# Edits to a nanobody against a DUF6916 protein

The target was a DUF6916 domain-containing protein from unclassified Massilia, possibly a single domain of it.

Target sequence: MSILISAFTLAGFSAHLGSAFTLNGSDGLALTLAEAESLPGQAPGASSFSLIFRGPAHALLEQATHTLAHPAMGLLSLFLVPVGREADGVHYQAIFN

Starting nanobody, numbered sequentially along the chain: QVQLQESGGGLVQAGGSLRLSCAASGRALSNYDVGWFRQAPGKEREFVATIIRSDGSTYYTDSVKGRFTISRDNAKNTVYLQMNSLKPDDTAVYYCAATDNPYAFLDNPDSYDYWGQGTQVTVSS

Computed backbone of the complex, before any changes:
Amino acid sequence: MSILISAFTLAGFSAHLGSAFTLNGSDGLALTLAEAESLPGQAPGASSFSLIFRGPAHALLEQATHTLAHPAMGLLSLFLVPVGREADGVHYQAIFN
Amino acid sequence: QVQLQESGGGLVQAGGSLRLSCAASGRALSNYDVGWFRQAPGKEREFVATIIRSDGSTYYTDSVKGRFTISRDNAKNTVYLQMNSLKPDDTAVYYCAATDNPYAFLDNPDSYDYWGQGTQVTVSS
Repeated sequence: MSILISAFTLAGFSAHLGSAFTLNGSDGLALTLAEAESLPGQAPGASSFSLIFRGPAHALLEQATHTLAHPAMGLLSLFLVPVGREADGVHYQAIFN
Repeated sequence: QVQLQESGGGLVQAGGSLRLSCAASGRALSNYDVGWFRQAPGKEREFVATIIRSDGSTYYTDSVKGRFTISRDNAKNTVYLQMNSLKPDDTAVYYCAATDNPYAFLDNPDSYDYWGQGTQVTVSS
């Protein structure tokens, strides 16, 4: 019945909107998955999507591949780009093509 | 391109220790996330531990936390798994694996492209 997650999909992340993803295991920063959106108008055959994670205002992560742990999705390696600082914290984008 | 060779397996009594080595050739392991997986008879291959290329962070499955330590020696191009306080339930073939994919589920064996042949660990009661 349980299947190991082996692909990054919009539906997979959308099921976990609002949930926390932890950097560097349980001792690291927590990022909240705030948005998961398809990216219209991309190249032919694209099933591209974008994620926005929200992190604390006082900790700015570098633009780099980061490892996130999630209780349901397991251990993920994602490239995160800081794209803004808002009243609710720093926003990071991951884009999937 | 990268070739992986495990060593250090064997027979050990419960409570004992072993250190597994995963020696690489062809490419530097510093370019890869490296994981240890194990497979007991009749079971699926399961995640044990991973070490991350970018910062050396480590992650472990719950059943081995506090007992197993993954480490990397870039000068020897080798990743180790130190296994302490071994239990009969740790009996399995242990595999090291590597991936350079920028997006991966690092606790899923399907995310890894390069595998060693495995080394048997047998823990007797």

All structures and binding effects described here came from prediction rather than measurement.

## CDR3 and CDR2 along the target's L75–F79 strand

Step 1 made L106P in the binder's CDR3, and predicted affinity was preserved. L106 had rested against target L75 and S77, with a backbone hydrogen bond to L75. Proline, which has no amide hydrogen, lost that bond and lay against L75 and L76. New contacts with target S2, I3 and I5 elsewhere may have compensated. The starting design remained the running best.

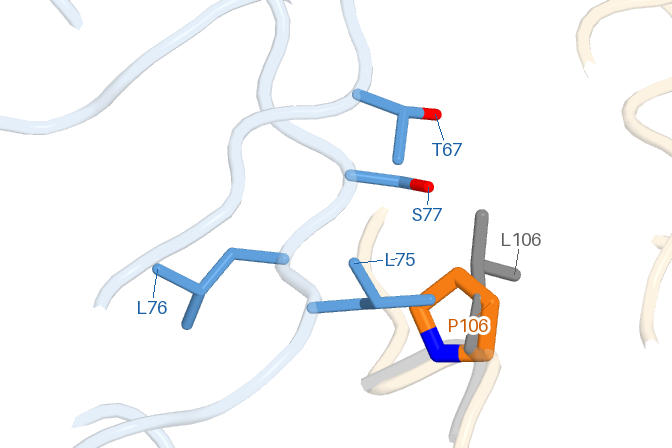
L106P near target L75, L76 and S77, with the old side chain gray, the new one orange and target residues blue. Only one of the repeated predictions is pictured each time, with dashes for its possible hydrogen bonds; some don't hold up in repeat predictions, and the text doesn't count them.

With I52L in CDR2 and Y103S in CDR3, the modelled association in step 2 deteriorated. Binder I52 had only grazed target T67, whereas Y103 had lain against F8, L78, F79 and F96. The variant could not be placed reliably and was dropped. Losing the ring from that hydrophobic patch might have mattered, but neither edit was tested alone.

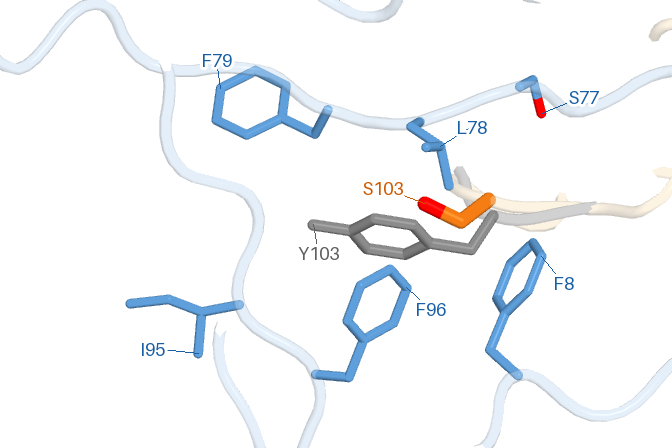
Y103S beside target F8, L78, F79 and F96.

The complex bearing step 3's S57R, F105K and D110H was predicted to be about as tight as with the running best. In CDR2, R57 touched target N24 without serine's hydrogen bond. In CDR3, K105 kept A7, F8 and L76 but gave up I5 and S6, and H110 lost a faint contact with S6. Binder Y103 gained a hydrogen bond to the F79 backbone, perhaps offsetting these losses. The edits were not kept.

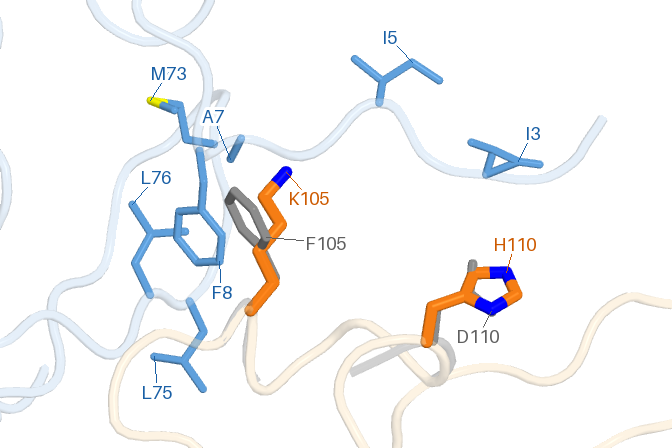
F105K and D110H near target I5, A7, F8 and L76.

Once step 4 introduced D55T, Y59I and F105Y, the binder was expected to bind more loosely. D55 had brushed target N24, while Y59, also in CDR2, had hydrogen-bonded to the N24 backbone and covered T67 and L75. Isoleucine cannot supply that side-chain bond, a possible cause, although the uncertain pose left the edits' roles unresolved. All were discarded.

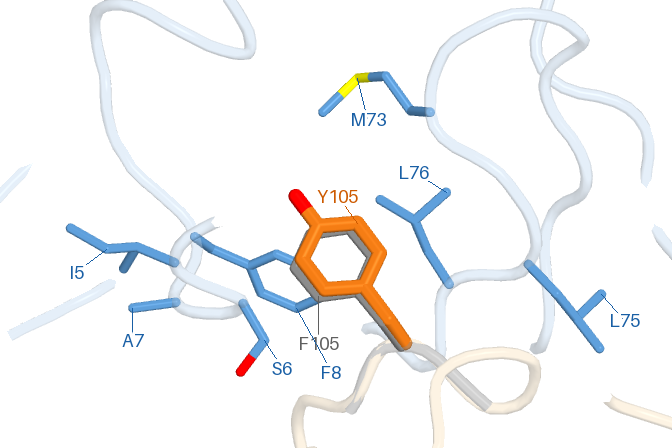
F105Y among target I5, F8, M73 and L76.

Step 5 built the F105Q, L106P variant from the running best, and it was predicted to be neither stronger nor weaker. Of phenylalanine's target contacts, Q105 retained only F8. P106 again lost the backbone bond to L75, while binder Y103 bonded to the F79 backbone. An aromatic ring at 105 thus seemed dispensable. The running best was unchanged.

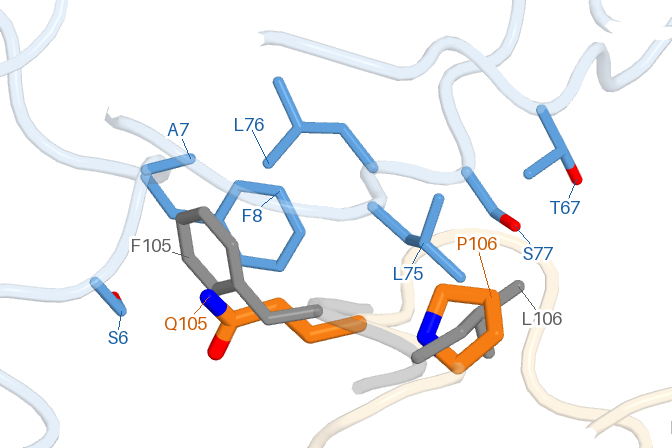
F105Q and L106P near target F8, L75, L76 and S77.

Where D55R and L106G were made in step 6, predicted affinity slipped. D55 had had little contact with the target, but L106 had covered L75 and S77. Glycine removes that cover and makes the loop more flexible, which could explain the decline, though the charge reversal at 55 could not be excluded. No dependable pose emerged, and the pair was dropped.

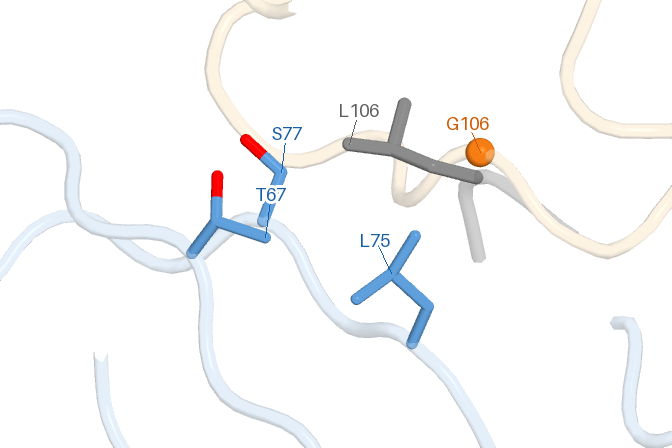
L106G near target T67, L75 and S77, with the variant laid onto the earlier design's pose.

## CDR3 between the target's N-terminal segment and S77

With Y32F, A104L and F105Q in step 7, the computed association worsened. Binder Y32, in CDR1, had made no lasting target contact, and A104 had paired its backbone with target S77. Since F105Q had been tolerated in step 5, crowding by leucine beside that pairing was one possibility, but there was no trustworthy pose to check it against. The variant was set aside.

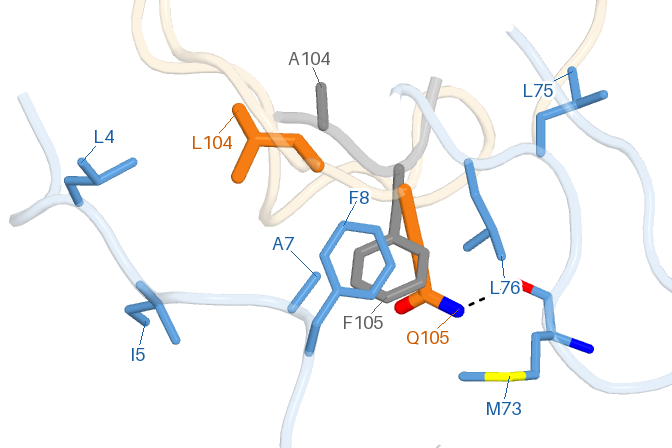
F105Q and A104L near target I5, F8, L75 and L76.

In step 8, the complex with the binder bearing N108F was likely looser than with the running best. This CDR3 asparagine had touched target L4 and hydrogen-bonded to the I5 backbone. Phenylalanine is bulkier and cannot make that bond, either of which may explain why the binder no longer found a well-defined position. N108 was retained.

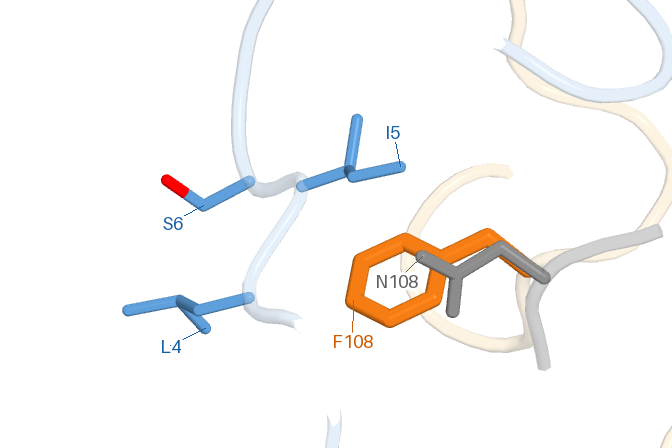
N108F beside target L4, I5 and S6.

Once step 9 installed A104P and F105L, the binder was predicted to hold the target more loosely. Proline could have disrupted the backbone pairing of position 104 with target S77, while leucine offered less surface than F105 had spread over I5 through F8 and L76. The pose was too uncertain to distinguish these effects, and neither edit was kept.

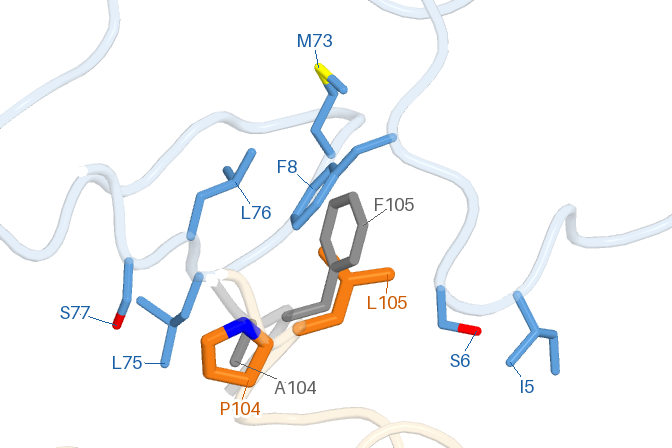
F105L and A104P near target F8, L76 and S77.

## CDR3 against target F8, M73 and the F79–F96 patch

The P102L, Y103N variant of step 10 was built from the running best and was the stronger predicted binder. In CDR3, P102 had only skimmed target T65, S77 and L78, whereas L102 hydrogen-bonded to S77 through its backbone. N103 stayed against F8, L78 and F96 and bonded to the F79 backbone. Binder S57 lost its bond to N24. Better polar pairing along the strand plausibly outweighed that loss, though neither edit could be credited alone. This became the running best.

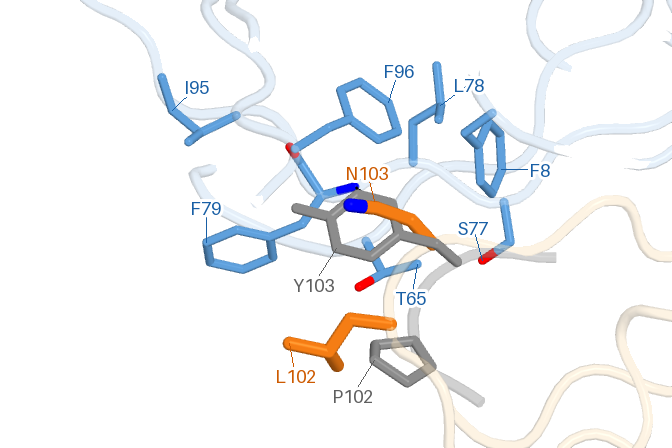
Y103N and P102L near target F8, S77, L78, F79 and F96.

Where F105Q was made alone in step 11, predicted affinity climbed. F105 had been touching target S6, A7, F8, M73 and L76. Glutamine kept F8 and L76 and hydrogen-bonded to the M73 backbone. That bond had not appeared with the same edit in step 5, suggesting that its benefit depended on the surrounding loop. The edit was carried forward.

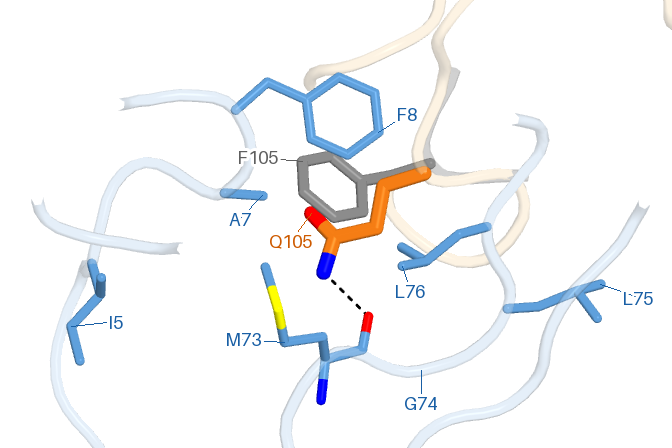
F105Q beside target F8, M73 and L76.

With L106N in step 12, the modelled association improved. Asparagine preserved leucine's backbone bond and side-chain contact with target L75, and added hydrogen bonding to both the backbone and side chain of S77. A small amide apparently suited this polar spot better than a hydrocarbon did. N106 joined the running best.

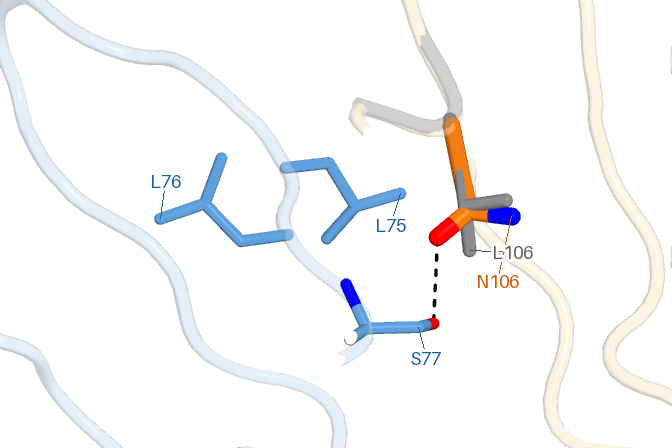
L106N against target L75, L76 and S77.

The complex bearing step 13's Y59W, N103S and A104S was likely far looser than with the running best. Binder Y59 had bonded to target N24, N103 to the backbones of F79 and I95, and A104 to the S77 backbone. Serine at 103 may have been too short, or tryptophan at 59 too large, but no credible pose was available to decide. The edits were rejected.

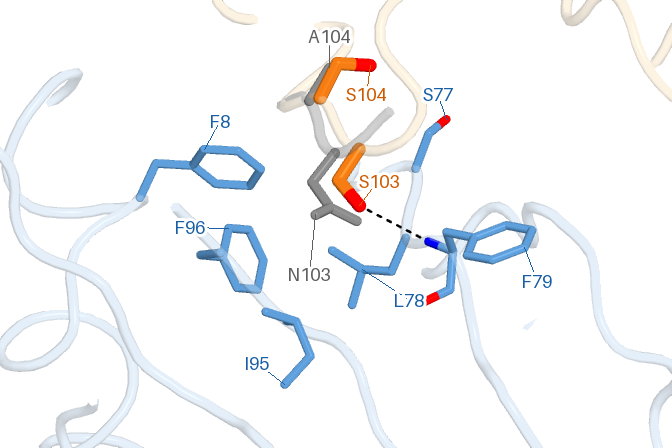
N103S and A104S near target S77, F79, I95 and F96.

## Target T65 and the L75–S77 strand edge

Once step 14 introduced R53K, T99V and A104T, the binder was predicted to bind more tightly. Positions 53 in CDR2 and 99 in CDR3 made no sustained target contact before or after, and T104 kept alanine's backbone bond with S77. Binder S54 newly settled against target T65. The edited residues' own contacts did not explain the gain, which may have reflected loop shape. The variant became the running best.

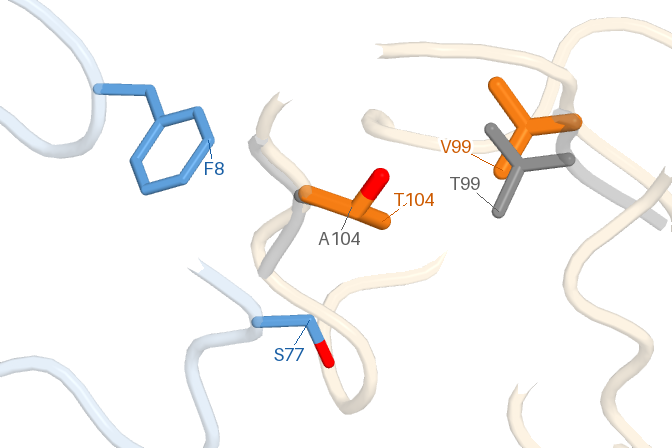
A104T and T99V, with target F8 and S77.

Step 15 built the N103Y, T104F, N106P variant from the running best, and it was by far the weaker predicted binder. Y103 touched more of the target, including A94, and F104 leaned on S77, but P106 lost asparagine's hydrogen bonds to L75 and S77. The pose shifted, separating binder S54 from T65 and breaking the Q105 bond to M73. Extra hydrophobic contact apparently could not replace the polar network, and the variant was discarded.

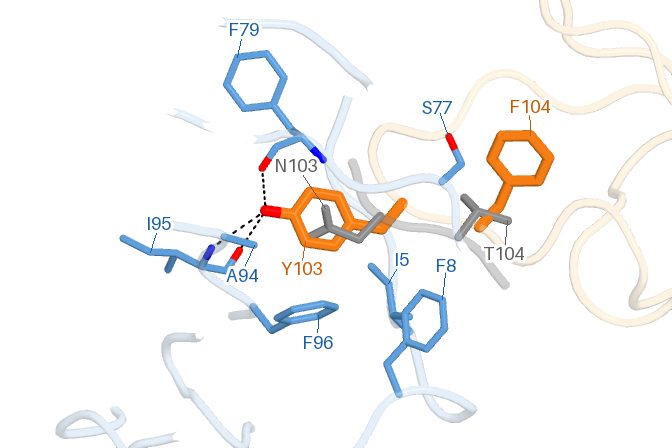
N103Y and T104F near target F8, S77, F79 and F96.

Where I52V, S54G and N106G were made in step 16, predicted affinity fell sharply. V52, like isoleucine, only grazed target T67 and S77, and G54 lost T65. G106 kept the backbone bond to L75 but lost its other contacts with L75 and S77. The missing side chains at 54 and 106 were plausible causes. None of the edits was kept.

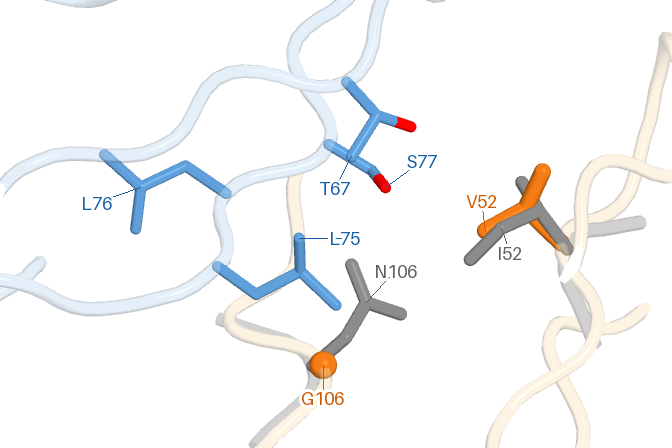
N106G and I52V near target T67, L75 and S77.

With N106G alone in step 17, the computed association deteriorated greatly. The backbone bond to target L75 again survived, while the side-chain contact with L75 and the bonds to S77 vanished. This edit could therefore account for step 16, and backbone pairing alone seemed insufficient here. The running best kept N106.

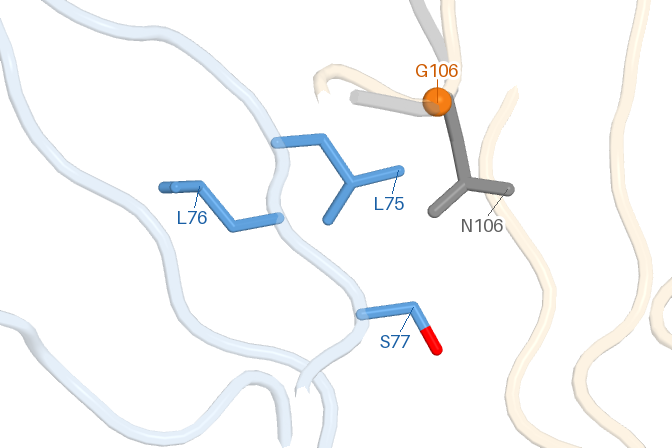
N106G beside target L75, L76 and S77.

In step 18, the complex bearing D33I, S54G and N103H was likely much looser than with the running best. In CDR1, I33 lost aspartate's slight contact with target S77, and G54 lost T65. H103 merely brushed I95, abandoning F8, L78, F96 and the backbone bonds to F79 and I95. The pose shifted, perhaps because this anchor was lost, though the edits were not separated. They were dropped.

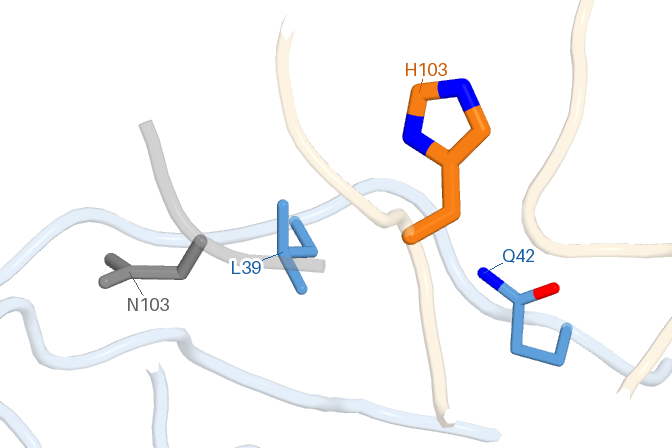
N103H with target L39 and Q42, the old binder laid onto the new pose.

## The interface as a whole

The best design came from step 14 and carried R53K, T99V, P102L, Y103N, A104T, F105Q and L106N. It was predicted to bind far better than the start, with a confidently modelled interface.

Final sequence: QVQLQESGGGLVQAGGSLRLSCAASGRALSNYDVGWFRQAPGKEREFVATIIKSDGSTYYTDSVKGRFTISRDNAKNTVYLQMNSLKPDDTAVYYCAAVDNLNTQNDNPDSYDYWGQGTQVTVSS

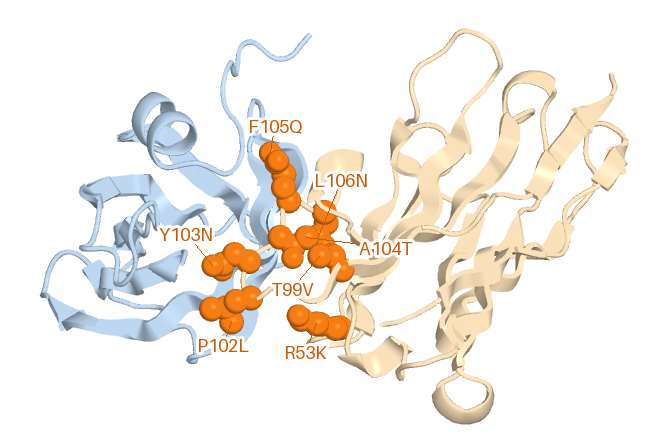
The final complex, with the target pale blue, the binder pale orange and side chains differing from the start as orange spheres.

The predictions favored a CDR3 paired with the target's L75–F79 strand, using backbone bonds from binder 104 to S77 and from 106 to L75. They also favored amide side chains that reached polar atoms among hydrophobic residues: N103 for the F79 and I95 backbones, Q105 for the M73 backbone and N106 for S77. The evidence was most direct at 105 and 106, where edits were tested singly. Position 104 accommodated small alanine or threonine. Binder L102 against F79, D107 against G74 and L75, S54 against T65, and Y59 over N24, T67 and L75 completed the interface.

The predictions argued against glycine at 106 and phenylalanine at 108. Proline at 106 was tolerated in place of leucine, but accompanied a large predicted loss when it replaced asparagine. Bulky residues or proline at 104, serine or histidine at 103, glycine at 54 and replacements of Y59 appeared only in unfavorable combinations, so their individual costs remained uncertain.